Interviewer: What surface does this minibinder cover on its target, a bacterial DUF3795 domain-containing protein?

The target sequence is MVFERKNPSFALCGLNCCLCPRFNTEGSSRCPGCGGPGFTVVHPTCAVATCNTKHDSVEYCFQCSEYPCKKYQEESDRDSFISYKCVKRNFDEAKRDLARYESELALRYSILKLLLERYNDGKSKGLYCLVANDMPMDELPALIERIKEIPDGIDGKEKAKRVRQEIVALEKKLGIEFKLRK

The 72-residue starting binder is MESSKERLRKFLKDHHHYFFGKSDGSGSSSADEAFTVETITESFLDYANSIDEEDYDREELEEIVAEYKAAL

Structure prediction before any mutation:
């Protein structure tokens, strides 16, 4: 059975797939995003995808005539490789203006790529994915300005340490925690 | 306190279907080749480092992943 979507970067269920550690993995184990090429080879089928193929095959659950259905009536209290904390936010914003949401998601992804390419110590991918996904959009520019002040000439471990210090400062300022829920 | 080894074994059980869901004799597939001991260990480290900053011994973790995979 073929499950294909137009925009694998932003999941049927409201997760930002392009900000997932599995999407940002090199090699054949990489997840291509929800409904992307080869998705069913590397990712198990989920109940939301199964429901979608039996309904109108909408691109996003917020476009279904039954939304918010039973699957969305309670907030998830557990995370997996990527946090579900922001799904309601993502759908509310996408429902209001999908094109703008897609532009903002592309910006979050470009910030994540910057962090992984220039500030990664080999141990920070999970944290950087969380930050890119969970950070309020209006706080991202200031974070990036501070990160770019870190000297290019120091080693990658020290760069990552300084990025982590900026993230911790932001956690304190915003009263949030960049961690997956157990 | 949960040790790093206990955390890994729980991770493997929680994500069993993700990594090994087609391992029950389904034959050769791209998924079987994609989820090696090394890639599964990397996935655990991405997860674990998002909840703490502990230093993990990759070789010890790979031994546990290999044992888990061999026992399937």
């Amino acid at each position: 059975m073929v499950f294909e979507r137009k925009n694998p970067s932003f999941a049927l269920c409201g997760l930002n797939c392009c900000l997932c550690p599995r999407f940002n993995t090199e090699g054949s184990s990489r997840c291509p995003g929800c409904g992307g090429p080869g998705f069913t080879v590397v990712h198990p089928t989920c109940a939301v995808a199964t429901c979608n193929t039996k309904h109108d095959s909408v691109e996003y659950c917020f476009q279904c005539s039954e939304y918010p259905c039973k699957k969305y009536q309670e907030e998830s209290d557990r995370d997996s490789f990527i946090s579900y904390k922001c799904v309601k936010r993502n759908f509310d914003e996408a429902k209001r203006d999908l094109a703008r949401y897609e532009s903002e998601l592309a910006l979050r992804y470009s910030i994540l790529k910057l962090l992984l390419e220039r500030y990664n110590d080999g141990k920070s991918k999970g944290l950087y994915c969380l930050v890119a996904n969970d950070m309020p959009m209006d706080e991202l520019p200031a974070l990036i300005e501070r990160i770019k002040e870190i000297p290019d000439g120091i080693d990658g471990k020290e760069k990552a340490k300084r990025v982590r210090q900026e993230i911790v400062a932001l956690e304190k300022k915003l009263g949030i925690e960049f961690k997956l829920r157990k | 306190m949960e040790s790093s080894k206990e955390r890994l074994r729980k991770f493997l059980k929680d994500h069993h279907h993700y990594f090994f869901g087609k391992s029950d004799g389904s034959g050769s597939s791209s998924a079987d080749e994609a989820f090696t001991v090394e890639t599964i260990t990397e996935s655990f480290l991405d997860y674990a480092n998002s909840i703490d900053e502990e230093d993990y011994d990759r070789e010890e973790l790979e031994e546990i992943v290999a044992e888990y995979k061999a026992a399937l």

Designer: It covers helices and loops, including a patch around target Arg22, Pro44 and Phe81 and a lysine-rich region near Lys125 and Leu180. Every structure and outcome here is computed, not measured.

Interviewer: Binder His17 rests on target Pro44, and binder Phe35 on Ser29 and Val42. True or false: with p.His17Asn and p.Phe35Leu, it no longer binds as well as the starting design.

Designer: True, it is predicted to bind less well. No reliable pose emerges, so contacts cannot apportion blame between the swaps.

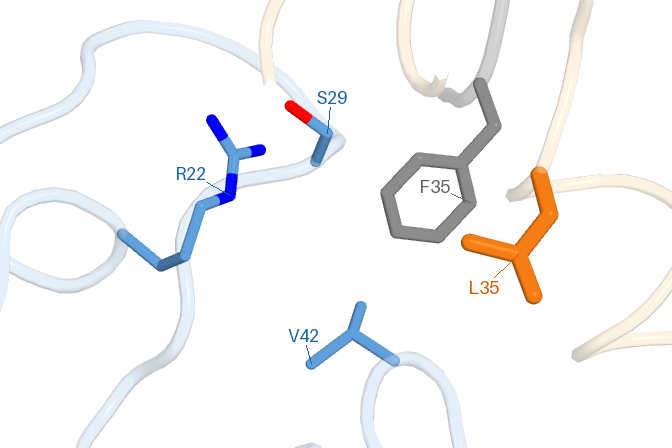
The p.Phe35Leu swap, with the old side chain gray, the new one orange, and target Arg22, Ser29 and Val42 blue. In every panel, a dashed line is a polar contact in that particular model; the text goes by what most predictions agree on, which may be fewer bonds.

Interviewer: Ile51, in the binder's second helix, grazes target Lys179, Leu180 and Lys182. Which way does p.Ile51Asn shift affinity?

Designer: Upward, by prediction, making this the running best. Asn51 touches those residues just as lightly, while binder Tyr47 gains contact with Lys182. A polar side chain may suit this charged edge better.

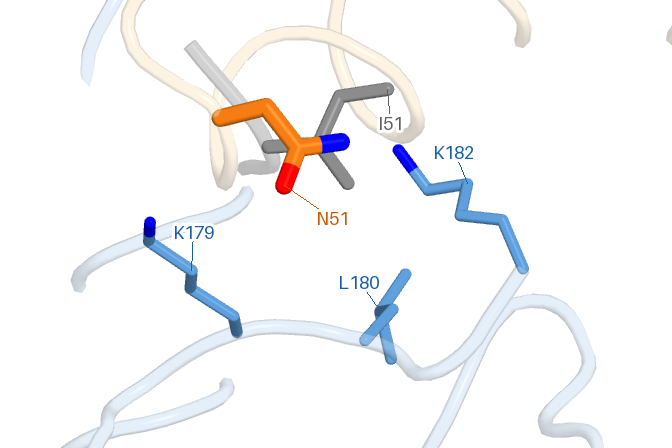
The p.Ile51Asn swap beside target Lys179, Leu180 and Lys182.

Interviewer: In that helix, binder Ser43 hydrogen-bonds to target Arg22. How does p.Ser43Asp affect the thermodynamic favourability of binding?

Designer: It goes down in the prediction. Asp43 forms a salt bridge with Arg22, but the binder shifts and its Tyr18 loses a hydrogen bond to that arginine. This probably outweighs the contacts gained.

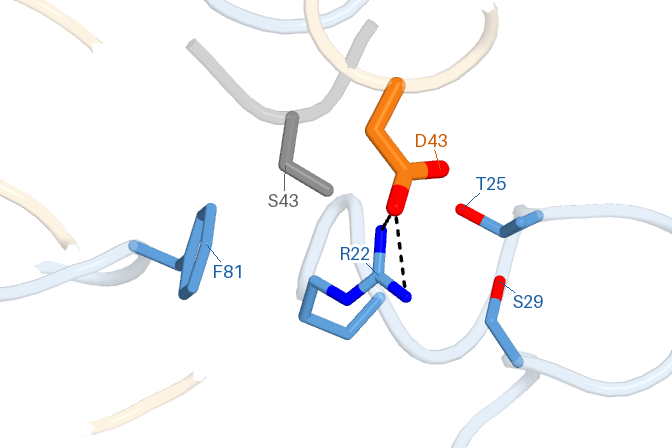
The p.Ser43Asp swap with target Arg22, Thr25, Ser29 and Phe81.

Interviewer: True or false: replacing that same partner of Arg22 through p.Ser43Tyr makes a weaker binder.

Designer: True, predicted binding is far weaker. Tyr43 lies against target Arg22 and Phe81, and binder Tyr18 again loses its hydrogen bond. Small, neutral serine may be what lets both binder residues engage the arginine.

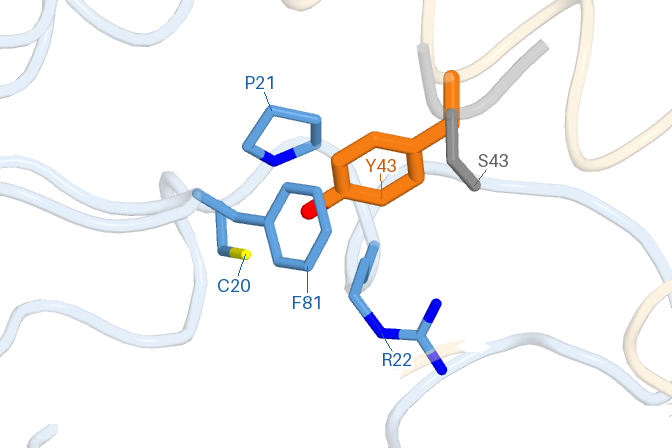
The p.Ser43Tyr swap with target Pro21, Arg22 and Phe81.

Interviewer: Phe35, in the binder's loop, sits against target Ser29 and Val42. Up, down, or flat: binding after p.Phe35Leu alone?

Designer: Down, and steeply, in the prediction. Leucine loses Val42 and only brushes Ser29, suggesting that this spot needs the ring's reach and breadth.

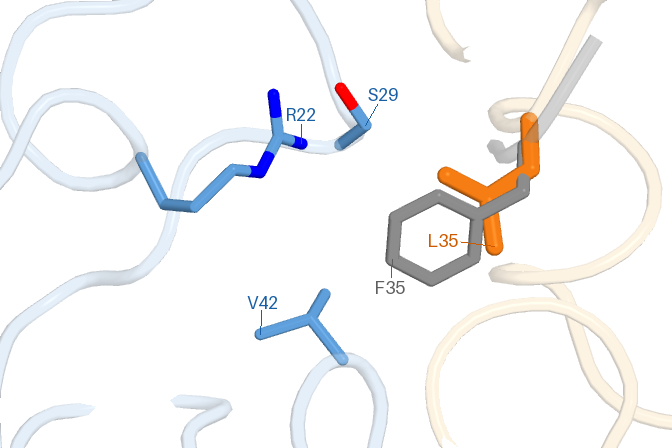
The p.Phe35Leu swap near target Arg22, Ser29 and Val42.

Interviewer: Another variant pairs p.Phe35Leu with p.Tyr47Phe, where the second-helix tyrosine contacts target Leu180 and Lys182. True or false: it no longer binds as well as the running best.

Designer: True, it is expected to bind far less well. Phe47 keeps both contacts and has a backbone hydrogen bond with Lys182, while Leu35 again loses its grip. The loop swap could explain the drop, leaving the tyrosine hydroxyl's value unsettled.

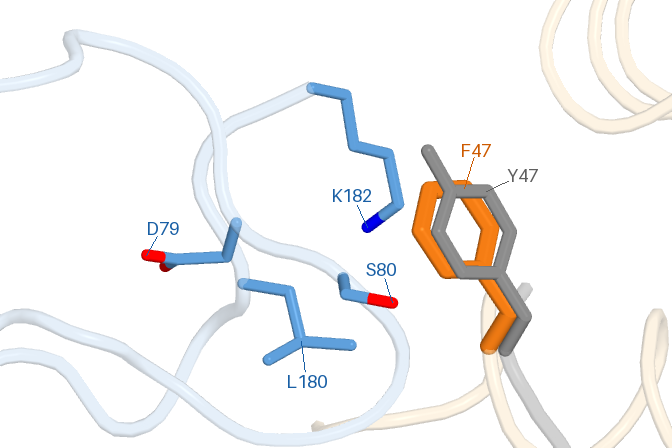
The p.Tyr47Phe swap with target Ser80, Leu180 and Lys182.

Interviewer: In the binder's first helix, Asp14 forms a salt bridge with target Arg78, while Tyr18 bonds to Arg22 and nestles against His43, Pro44 and Phe81. Predict how p.Asp14Tyr with p.Tyr18Ile shifts affinity.

Designer: Downward; computed affinity falls sharply. Tyr14 touches Arg78 without the charge pairing, and Ile18 keeps only Pro44. Either loss could matter, and this variant cannot separate them.

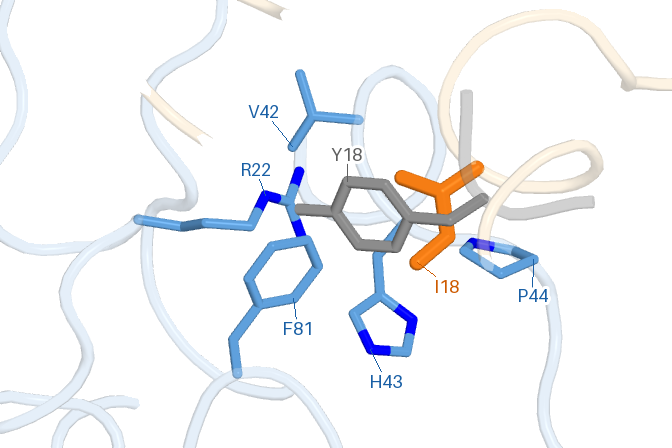
The p.Tyr18Ile swap among target Arg22, His43, Pro44 and Phe81.

Interviewer: Asn49, in the binder's second helix, touches target Lys123 and hydrogen-bonds to its backbone. How does p.Asn49Asp affect the favourability of binding?

Designer: It is predicted to be essentially unaffected, so Asn49 stays. Asp49 instead contacts target Lys179 and forms a salt bridge with Lys182, apparently an even trade.

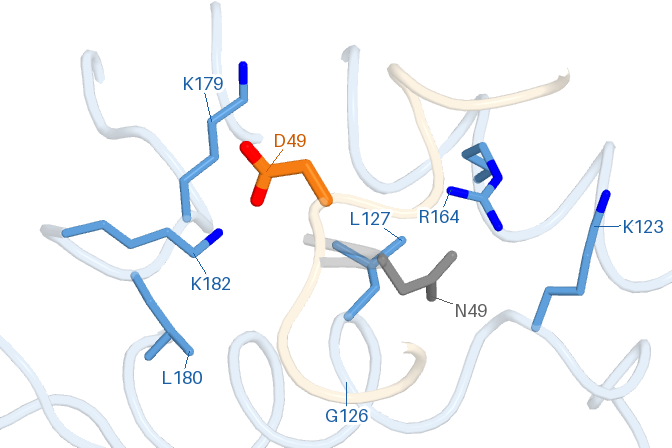
The p.Asn49Asp swap with target Lys123, Lys179 and Lys182.

Interviewer: Binder Glu42, in the same helix, only skims target Lys125 in the running best. True or false: p.Glu42Leu weakens binding.

Designer: True, modelled binding is much weaker, with no dependable pose to explain why. Glu42 forms a salt bridge with Lys125 in the starting design, so its charge may matter more than the light contact suggests.

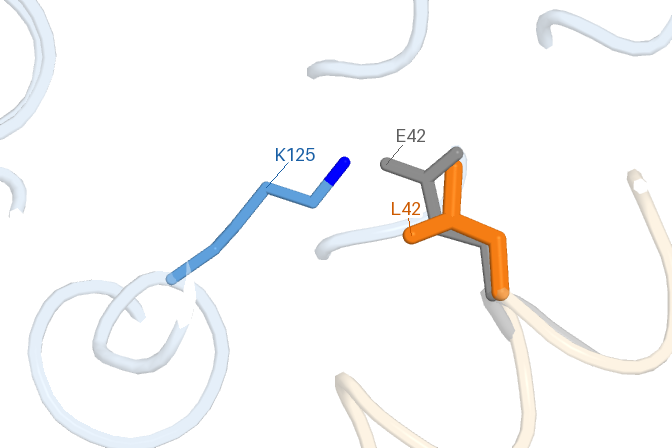
The p.Glu42Leu variant laid onto the earlier design's pose, beside target Lys125.

Interviewer: Binder Asn51 lightly touches target Lys179, Leu180 and Lys182. Up, down, or flat after p.Asn51Asp?

Designer: About flat, by prediction, so Asn51 remains. Aspartate leans on Lys179 and forms a salt bridge with Lys182. The cost of pulling water away from those charges may cancel the gain.

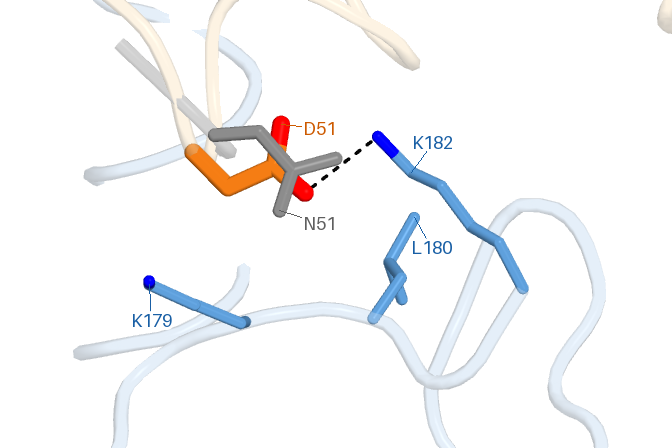
The p.Asn51Asp swap beside target Lys179, Leu180 and Lys182.

Interviewer: Asp46, in the binder's second helix, contacts target Pro21 and forms a salt bridge with Lys125. True or false: with p.Asp46Ser, binding falls short of the running best.

Designer: True, it is predicted to fall far short. Ser46 still touches Lys125 and makes backbone hydrogen bonds with it and Gly126, but the salt bridge goes, the binder shifts, and its Tyr18 loses the bond to target Arg22. The aspartate probably holds the helix in position.

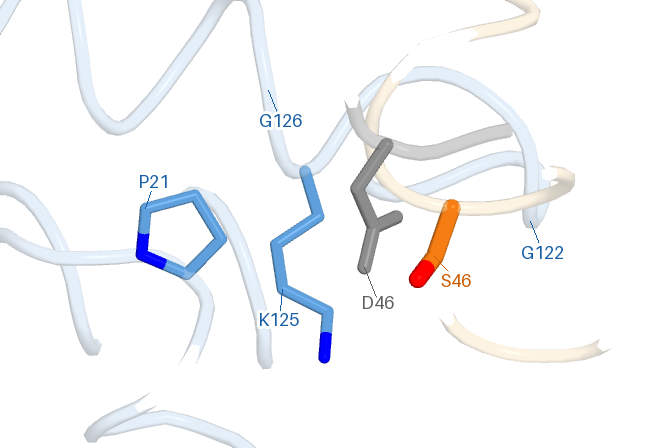
The p.Asp46Ser swap with target Pro21, Lys125 and Gly126.

Interviewer: His15, in the binder's first helix, rests on target Phe81, and binder Asn51 grazes Lys179, Leu180 and Lys182. How does the favourability of binding respond to p.His15Leu with p.Asn51Glu?

Designer: It goes down greatly in the prediction, and no trustworthy pose emerges. Since position 51 tolerates aspartate, losing the histidine is the likelier cause, though neither swap is isolated.

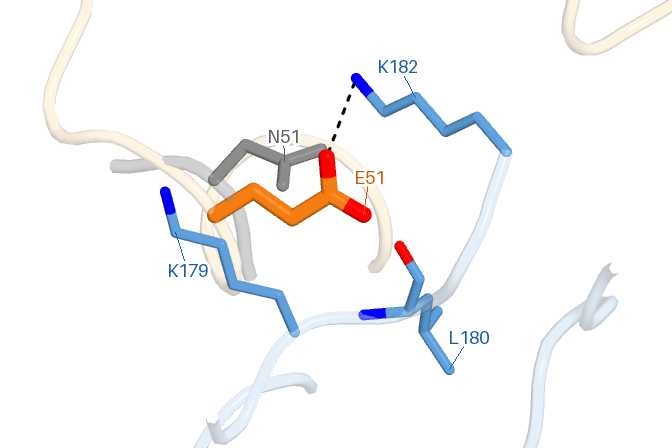
The p.Asn51Glu swap near target Lys179, Leu180 and Lys182.

Interviewer: Ser50, in the binder's second helix, makes glancing contact with target Leu130, Phe178, Lys179 and Leu180. True or false: p.Ser50Ala makes a weaker binder.

Designer: False, it is predicted to be stronger and becomes the running best. Ala50 settles onto target Gly126 and Leu180. Binder Tyr47 gains contact with Ser80, and binder Asn51 engages Lys179 and Leu180. A methyl group likely suits this largely nonpolar spot better than a hydroxyl.

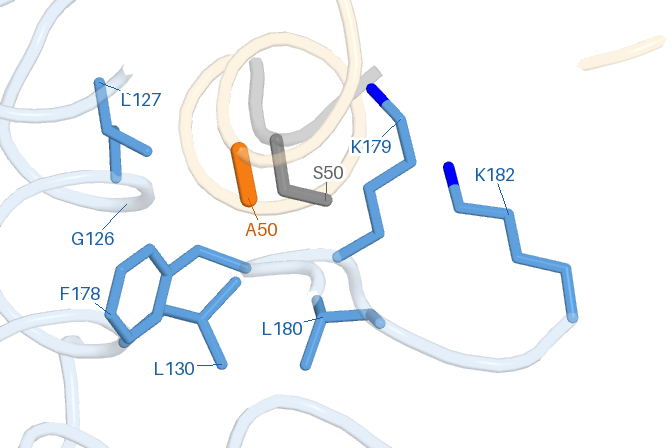
The p.Ser50Ala swap among target Gly126, Leu130, Phe178 and Leu180.

Interviewer: Binder Tyr18 still bonds to target Arg22 and touches His43, Pro44 and Phe81. In which direction does p.Tyr18Thr move affinity?

Designer: Downward; affinity is expected to drop. Like isoleucine, threonine keeps only Pro44. These short, branched side chains seem unable to span the patch and reach the arginine.

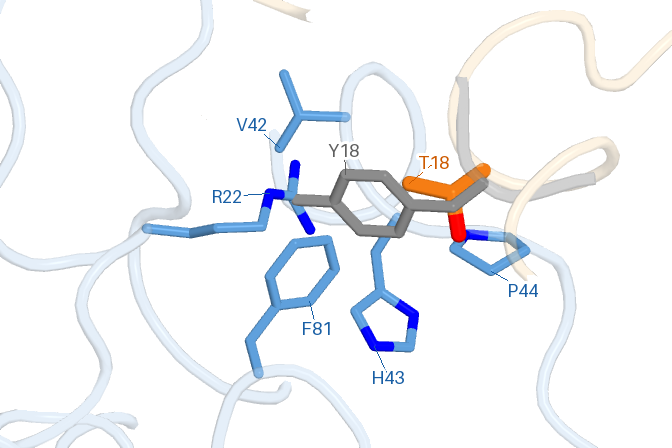
The p.Tyr18Thr swap among target Arg22, His43, Pro44 and Phe81.

Interviewer: In the binder's loop, Glu33 has no consistent target contact, and Ala34 lies against target Ser28 and Ser29. Up, down, or flat after p.Glu33Ser with p.Ala34Arg?

Designer: Up, by prediction, and both swaps are kept. Ser33 also lacks a stable partner, but Arg34 contacts target Val42 and hydrogen-bonds to its backbone. Binder His17 and Lys22 gain hydrogen bonds to the target backbone at Thr45, as does binder Ser23 at Val41. The loop seems better seated, though neither swap can take sole credit.

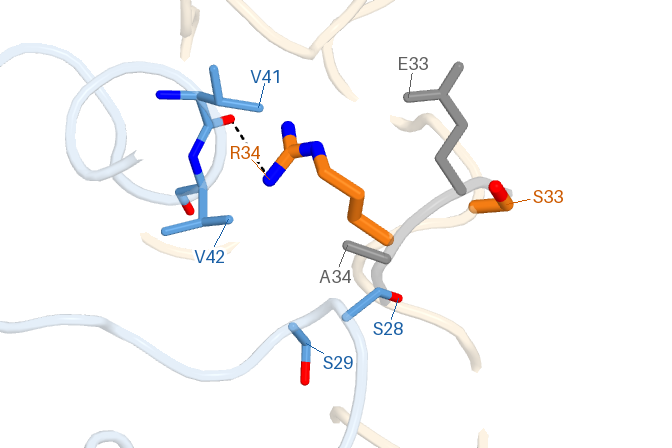
The p.Ala34Arg and p.Glu33Ser swaps with target Ser28, Ser29, Val41 and Val42.

Interviewer: Which design is best overall?

Designer: The one carrying p.Glu33Ser, p.Ala34Arg, p.Ser50Ala and p.Ile51Asn. It is predicted to bind far better than the start, with a confidently modelled interface.

Its sequence is MESSKERLRKFLKDHHHYFFGKSDGSGSSSADSRFTVETITESFLDYANANDEEDYDREELEEIVAEYKAAL

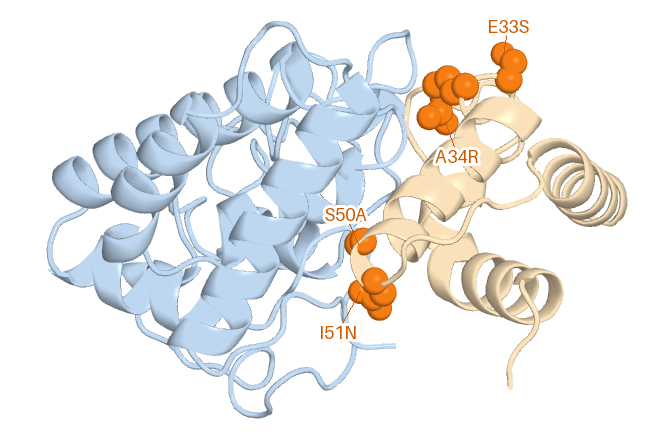
The whole final complex, with the target pale blue, the binder pale orange, and side chains that differ from the start as orange spheres.

Interviewer: What does this target want from a binder?

Designer: The predictions favor aromatic rings at binder positions 18 and 35: tyrosine spanning target Arg22, Pro44 and Phe81, and phenylalanine against Ser29. Binder His15, beside Phe81, is probably worth keeping too.

On the binder's second helix, they favor acids at 42 and 46 facing target Lys125, a small, neutral serine at 43 for Arg22, alanine at 50 against Gly126 and Leu180, and a polar residue such as asparagine at 51. In the loop, they favor Ser33 and Arg34 together, with hydrogen bonds to the target backbone.

They argue against shrinking those two aromatics, removing the acids facing Lys125, or adding bulk or negative charge at 43. New salt bridges at 49 or 51 bring no predicted gain, and every variant seen to lose the bond between binder Tyr18 and target Arg22 fares worse.